# An antibody Fv against ribonuclease VapC6

The starting design was an antibody Fv modelled against a largely helical face of ribonuclease VapC6 from Actinomycetes.

Target sequence: MAAATTTGTHRGLELRAAQRAVGSCEPQRAEFCRSARNADEFDQMSRMFGDVYPDVPVPKSVWRWIDSAQHRLARAGAVGALSVVDLLICDTAAARGLVVLHDDADYELAERHLPDIRVRRVVSADD

Starting design: VH: QVQLQQSGPRLVRPSQTLSLTCAISGDSVSSEDFVWSWIRQSPSRGLEWLGRTLYKSEWFDDYAVSVKSRITVNPDTSRNQFTLQLNSVTPEDTALYYCARMLRPSSEADDGGDYWGQGTLVTVSS VL: QSALTQPASVSGSPGQSITISCTGTSSDIGYYNSVSWYQQHPDKAPKVLLYEVSKRPSGVSSRFSGSKSGNTASLTISGLQAEDQADYHCSSYTSGMTYVFGGGTKLTVL

Computed backbone of the complex, before any changes:
């Protein structure tokens, strides 16, 4: 809960439940940084993640996992619920036994059909 | 305590379907922490995982590529058991068949030790 | 062939430590931390010694320990005893959401 809300990001990977530590992975950071309007803003946004959150590497065998996950979501009519970036985040969490921190009901729908992942919705402070 | 009790025929003719049952006591086949697998063992191939079923909000089945076109693993919650069906058997399917409870990979259960059935030697011959 | 490679046999004398390796692809063994090790005596079902790489179920001797580095897992048996003479198997959960086994290792206690 804690670190994800302080950065303004709605995605994270819970590294240690007892300490509520949060990490980030390259696909998540790349997706966030797409909102940069120029190179200076991009550098500031990139530096923010590097200074605050430990990196969680995406597994090398990610695409076999994603193929299986998308097939299961398709059987449930839910393949559109998660983007490829979301699937890369889920893959990274599954491989390392981590919880995906999110604020998107589509992750909860996806968890019902992907037995290999765990998700937790982070609560936003105010509207 | 958790126990897995196997039953089924020991002799099956080529081209027929091999059917085995694994009855569970001390746990539920619908427990979300575990997967329910069939494994076989032969002198030429050693231990070979065949497939599994598991329940997490719904039932999921996964099978080894080598048997995927011929295998079904079915849960039965009313009898608290799960079954193996392997279609179109040949003598190469002769093996010692085991059922097993295995920990689901993302489960947070503290005791993740496996439980195995006693084994059923199935011979496929004419 | 088996997805995970183990030596076909290893041997040791009572009191020694021995190590059995289990190697596969990043997809088969390098993706999850889900390696299990099984001991199997003749005419008996396999018995789990370790799960999740290094965790021991209740009742398993602390002489059995496990580790994994990259795509290779290891089972170490310290203080080797005559009763340890058996077949040893590794298994892993794969990124394809299936399980695979190693080919097995026959341990002889001299």
């Amino acid at each position: 809960m804690a670190a994800a809300t302080t950065t303004g990001t709605h995605r994270g990977l819970e590294l240690r439940a007892a300490q509520r530590a949060v990490g980030s992975c390259e696909p998540q950071r790349a997706e966030f940084c797409r909102s940069a309007r120029n190179a200076d803003e991009f550098d500031q946004m990139s530096r923010m993640f590097g200074d605050v959150y430990p990196d969680v590497p995406v597994p090398k065998s990610v695409w076999r996992w994603i193929d299986s996950a998308q097939h299961r979501l398709a059987r449930a009519g839910a393949v559109g619920a998660l983007s490829v970036v979301d699937l890369l985040i889920c893959d990274t969490a599954a491989a390392r036994g981590l919880v995906v921190l999110h604020d998107d009901a589509d992750y909860e729908l996806a968890e019902r059909h992907l037995p290999d992942i765990r998700v937790r919705r982070v609560v936003s402070a105010d509207d | 305590q958790v126990q897995l009790q196997q039953s089924g025929p020991r002799l099956v003719r080529p081209s027929q379907t091999l059917s085995l049952t694994c009855a569970i006591s001390g746990d539920s086949v619908s427990s979300e922490d575990f997967v329910w697998s069939w494994i076989r063992q032969s002198p030429s191939r050693g231990l070979e995982w065949l497939g599994r079923t598991l329940y997490k909000s719904e039932w999921f089945d996964d099978y080894a590529v080598s048997v995927k076109s011929r295998i079904t693993v079915n849960p039965d919650t009313s009898r608290n058991q799960f079954t193996l069906q392997l279609n179109s058997v040949t003598p190469e399917d002769t093996a010692l068949y085991y059922c097993a409870r295995m920990l689901r990979p993302s489960s947070e259960a503290d005791d993740g030790g496996d439980y195995w059935g006693q084994g059923t030697l199935v011979t496929v011959s004419s | 062939q088996s997805a995970l490679t183990q030596p076909a046999s290893v041997s040791g004398s009572p009191g020694q430590s021995i190590t059995i390796s289990c190697t596969g692809t990043s997809s088969d063994i390098g993706y999850y931390n889900s390696v299990s090790w099984y001991q199997q005596h003749p005419d008996k079902a396999p018995k789990v010694l370790l799960y999740e790489v290094s965790k021991r179920p209740s009742g398993v001797s602390s002489r059995f320990s496990g580790s994994k580095s990259g795509n290779t897992a290891s089972l170490t048996i310290s203080g080797l005893q005559a009763e340890d003479q058996a077949d040893y198997h590794c298994s892993s959960y794969t990124s394809g959401m299936t399980y695979v086994f190693g080919g097995g290792t026959k341990l002889t206690v001299l």

All structures and binding effects here were computed, so experiments might show something different. Binder residues carry H: or L: for the heavy or light chain, target residues have no prefix, and numbering runs sequentially along each chain.

The light chain covered the area around Trp65 with L:Tyr31, L:Tyr32 and L:Met97, while L:Tyr32 and L:Tyr93 hydrogen-bonded to Asp116. The heavy chain lay against His113 and Pro115, and formed salt bridges from H:Asp62 to Arg72 and from H:Glu108 to Arg118.

## 1. L:serine 95 to threonine

Engineered into the starting design, L:serine 95 to threonine greatly loosened predicted binding. The serine, in CDR-L3, had only grazed Ser61, Arg64 and Trp65. Threonine keeps the hydroxyl and adds a methyl group, but the mutant could not be placed reliably, so the contacts did not explain its cost in this setting.

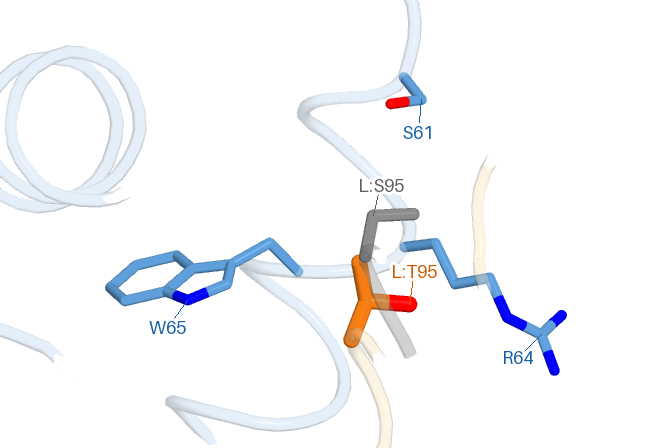
L:serine 95 (gray) to threonine (orange), with the target's Ser61, Arg64 and Trp65 in blue. In every panel, a dashed line is a polar contact in that particular model; a bond that most other predictions lack is treated as absent in the text.

## 2. L:serine 95 to tyrosine

In computed binding, the L:serine 95 to tyrosine mutant fell far short of the starting design. No dependable structure emerged. A large aromatic ring may have been hard to accommodate where the loop approached Arg64 and Trp65: sparse contacts need not mean spare room.

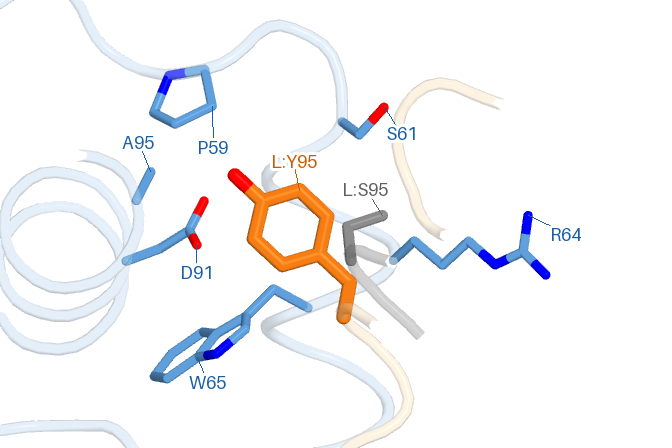
L:serine 95 to tyrosine, shown with target residues including Ser61, Arg64 and Trp65.

## 3. H:lysine 56 to tyrosine

With H:lysine 56 changed to tyrosine, the binder was predicted to bind more weakly than the starting design. This CDR-H2 lysine had rested against Pro115, whereas the tyrosine's position was uncertain. A flexible, positively charged side chain perhaps suited this spot near Glu111 better than a rigid, neutral ring.

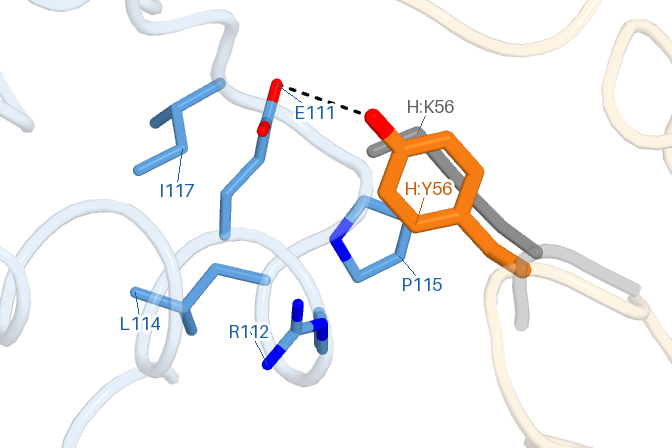
H:lysine 56 to tyrosine, near target residues including Glu111, Arg112 and Pro115.

## 4. L:tyrosine 32 to leucine

Per the model, L:tyrosine 32 to leucine moved binding downward from the starting design. In CDR-L1, the tyrosine had lain against Ala94 and Ala95 while hydrogen-bonding to Trp65 and Asp116. The new contacts were unresolved, but leucine's side chain cannot form hydrogen bonds, which plausibly accounted for the loss.

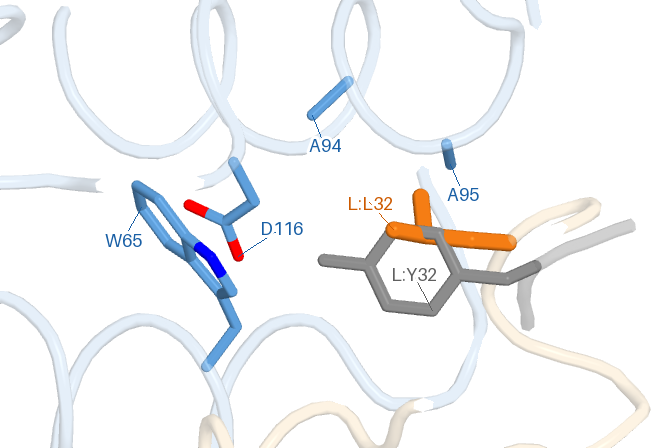
L:tyrosine 32 to leucine, with the target's Trp65, Ala94, Ala95 and Asp116.

## 5. H:phenylalanine 60 to tyrosine and L:serine 95 to aspartate

For H:phenylalanine 60 to tyrosine with L:serine 95 to aspartate, predicted binding was sharply down from the starting design. The CDR-H2 phenylalanine had nestled among Arg72, His113 and Pro115, while the serine made little contact. Burying either a new hydroxyl or a new charge can be costly, since each must shed water. With both introduced together and no trustworthy structure, neither could be singled out.

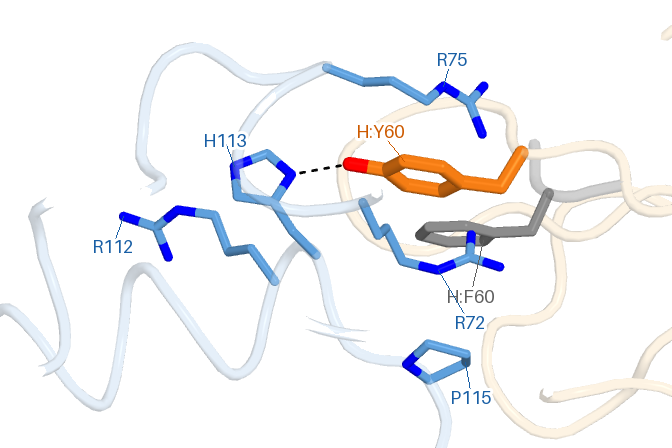
H:phenylalanine 60 to tyrosine, among target residues including Arg72, His113 and Pro115.

## 6. L:methionine 97 to serine

L:methionine 97 to serine severely weakened predicted affinity relative to the starting design. From CDR-L3, methionine had reached across Trp65, Ser68, Ala69 and Asp116. Although the mutant's arrangement remained unclear, the short, polar serine probably left much of this patch uncovered.

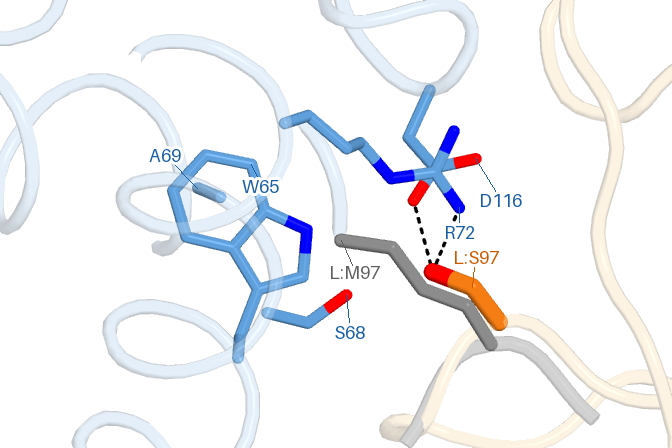
L:methionine 97 to serine, with the target's Trp65, Ser68, Ala69, Arg72 and Asp116.

## 7. L:glycine 96 to tyrosine

Introduced into the starting design, L:glycine 96 to tyrosine loosened modelled binding. The glycine had only brushed Arg64 and Ser68, and the mutant gave no reliable contacts for comparison. Glycine permits backbone angles that other residues disfavor, so the substitution may have distorted CDR-L3, or simply crowded it.

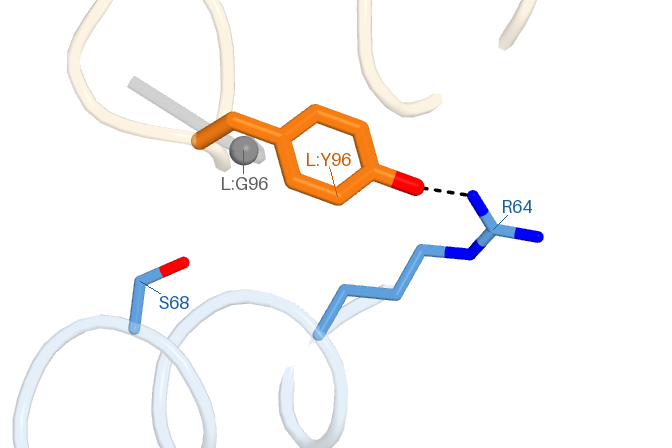
L:glycine 96 to tyrosine, beside the target's Arg64 and Ser68.

## 8. H:glutamate 58 to arginine and L:serine 95 to valine

The mutant combining H:glutamate 58 to arginine with L:serine 95 to valine underperformed the starting design in predicted binding. The CDR-H2 glutamate had hydrogen-bonded to His113. Arginine reversed its charge near the target's Arg112, while valine removed the hydroxyl of the lightly engaged serine. Either could have mattered, and the complex was too uncertain to tell.

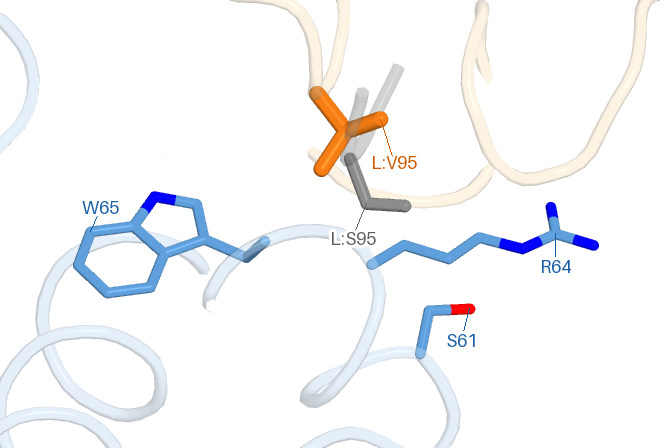
L:serine 95 to valine, with the target's Ser61, Arg64 and Trp65.

## 9. L:methionine 97 to phenylalanine

With L:methionine 97 changed to phenylalanine, the binder was expected to bind more strongly than the starting design, and it became the best design so far. The ring kept methionine's contacts with Trp65, Ser68, Ala69 and Asp116 and also reached Arg72. Nearby, L:Ser95 now settled against Trp65.

Together with the loss on shortening L:Met97 to serine, this suggested that the site rewarded broad hydrophobic coverage. Phenylalanine also has fewer rotatable bonds to immobilize than methionine. The substitution was carried forward.

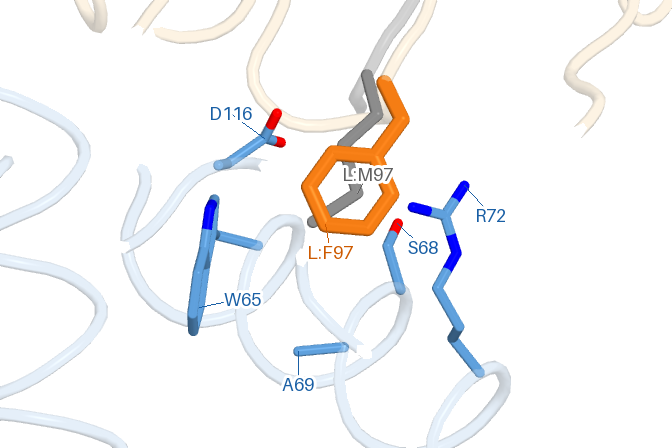
L:methionine 97 to phenylalanine, with the target's Trp65, Ser68, Ala69, Arg72 and Asp116.

## 10. H:glutamate 58 to threonine

After H:glutamate 58 to threonine, modelled binding stayed about level with the best design so far. Threonine gave up the hydrogen bond to His113 and only skimmed Arg112. That bond apparently contributed little, as can happen when water is an equally good partner. Glutamate was retained.

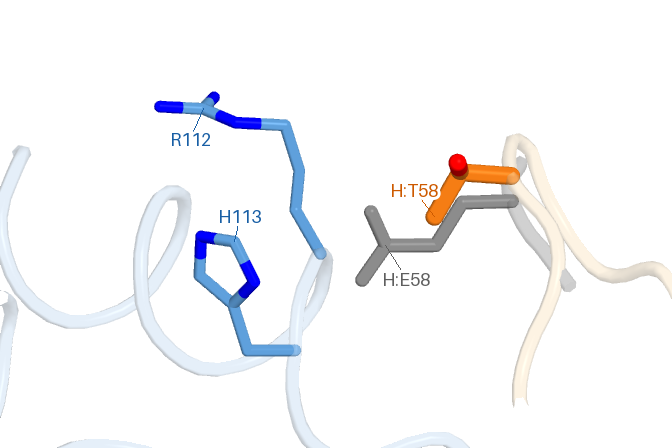
H:glutamate 58 to threonine, beside the target's Arg112 and His113.

## 11. L:tyrosine 31 to asparagine and L:threonine 94 to leucine

The prediction for L:tyrosine 31 to asparagine with L:threonine 94 to leucine put binding far below the best design so far. The CDR-L1 tyrosine had contacted Pro59, Trp65, Asp91 and Ala95, with hydrogen bonds to Trp65 and Asp91. The CDR-L3 threonine had scarcely met Arg64. Losing the ring seemed the likelier cause, but the substitutions were not separated and the mutant had no well-defined placement.

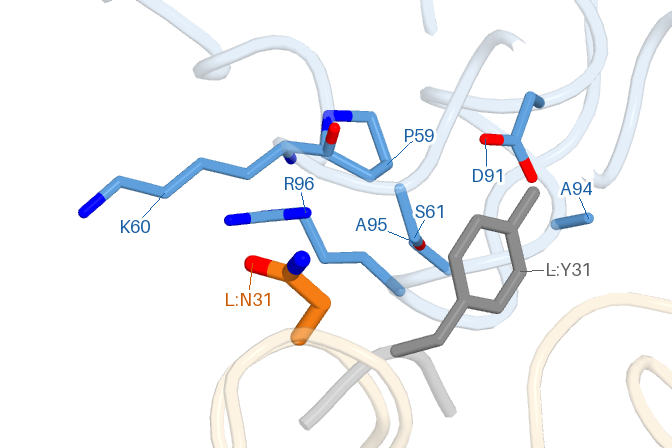
L:tyrosine 31 to asparagine, among target residues including Pro59, Asp91 and Ala95.

## 12. H:glutamate 58 to asparagine and L:phenylalanine 97 to lysine

H:glutamate 58 to asparagine with L:phenylalanine 97 to lysine greatly weakened computed affinity compared with the best design so far. What replaced the His113 hydrogen bond and the ring's packing could not be established. Since the heavy-chain position had tolerated threonine, suspicion fell on lysine, which would bring positive charge to a partly nonpolar patch beside Arg72. The paired change left this unproven.

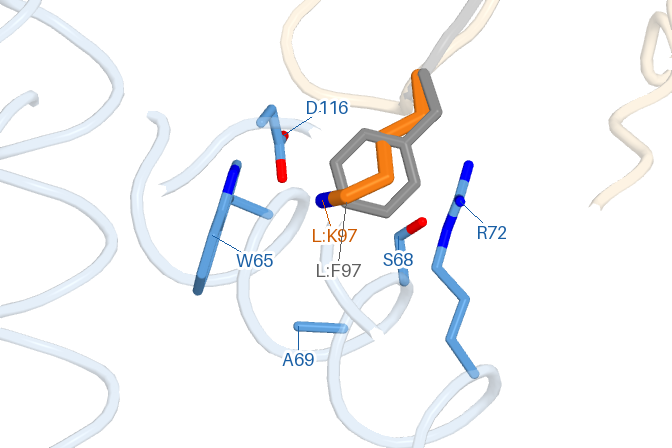
L:phenylalanine 97 to lysine, with the target's Trp65, Ser68, Ala69, Arg72 and Asp116.

## 13. H:proline 105 to glutamine and L:serine 95 to threonine

Built into the best design so far, H:proline 105 to glutamine and L:serine 95 to threonine tightened predicted binding, and both were kept. In CDR-H3, proline had made no consistent contact, whereas glutamine leaned on Asp116. Threonine preserved serine's contact with Trp65, added packing against Arg64 and hydrogen-bonded to Ser68 through its own backbone.

Contacts shifted in CDR-L1 too. L:Ser26 gained a hydrogen bond to Ser61, and L:Tyr31 came against Ser61 but lost its hydrogen bond to Trp65. Arg64 lost its hydrogen bond with L:Ser27 and its salt bridge with L:Asp28.

The same threonine had been very costly alone in mutant 1. H:Gln105, L:Phe97 or both may have changed how it fitted, so neither new substitution could take sole credit.

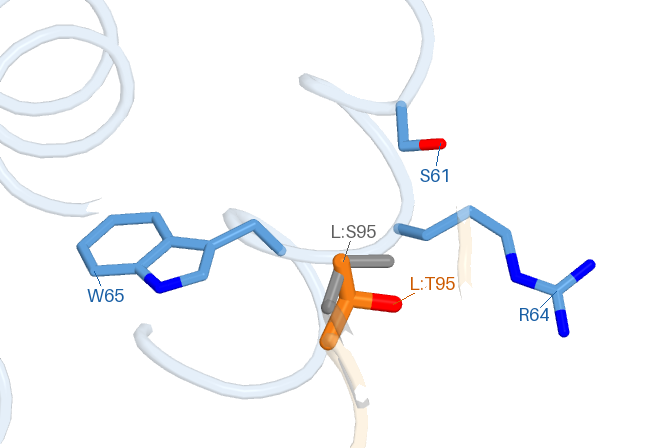
L:serine 95 to threonine, with the target's Ser61, Arg64 and Trp65.

## 14. L:tyrosine 31 to phenylalanine

In predicted binding, the L:tyrosine 31 to phenylalanine mutant outperformed the best design so far and replaced it. The ring still met Pro59, Ser61, Trp65, Asp91 and Ala95, but the hydrogen bonds to Asp91 disappeared with the hydroxyl. Elsewhere, the backbone of H:Ser106 gained a hydrogen bond to Arg118, and H:Gln105 lost its packing against Asp116.

The ring was probably the useful part of this tyrosine, and the hydroxyl's bonds may not have repaid the cost of removing it from water.

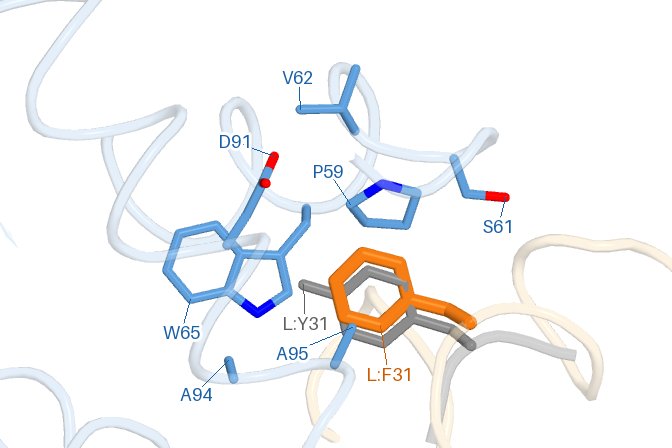
L:tyrosine 31 to phenylalanine, among target residues including Pro59, Trp65, Asp91 and Ala95.

## The final design and what the target favored

Mutant 14 was the best overall: VH: QVQLQQSGPRLVRPSQTLSLTCAISGDSVSSEDFVWSWIRQSPSRGLEWLGRTLYKSEWFDDYAVSVKSRITVNPDTSRNQFTLQLNSVTPEDTALYYCARMLRQSSEADDGGDYWGQGTLVTVSS VL: QSALTQPASVSGSPGQSITISCTGTSSDIGFYNSVSWYQQHPDKAPKVLLYEVSKRPSGVSSRFSGSKSGNTASLTISGLQAEDQADYHCSSYTTGFTYVFGGGTKLTVL

It carried L:Phe31, L:Thr95, L:Phe97 and H:Gln105. Its predicted binding was far better than that of the starting design, and its interface was modelled with moderate confidence.

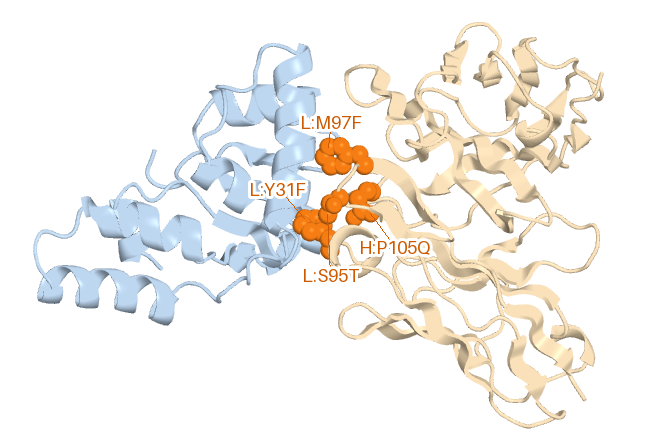
The final complex, with the target pale blue, the binder pale orange and the side chains that differ from the start as orange spheres.

The predictions favored aromatic side chains around Trp65. Phenylalanine was the best residue tried at L:31 and L:97, where packing seemed to matter most. At L:32, which also hydrogen-bonded to Trp65 and Asp116, tyrosine was preferred to leucine. L:Thr95 was favored only in the company of H:Gln105 and L:Phe97.

On the heavy chain, the favored design kept H:Phe60 against Arg72, His113 and Pro115, with salt bridges from H:Lys56 to Glu111, H:Asp62 to Arg72 and H:Glu108 to Arg118. Those two acidic residues were never varied, nor was L:Tyr93 at Asp116, so their importance rested on contacts alone. The hydrogen bond from H:Glu58 appeared dispensable.

The predictions argued against serine at L:97 and against tyrosine at L:95, L:96 or H:56. Less certainly, because they came in paired substitutions, they also disfavored lysine at L:97 and asparagine at L:31, each of which traded a well-packed ring for a polar side chain.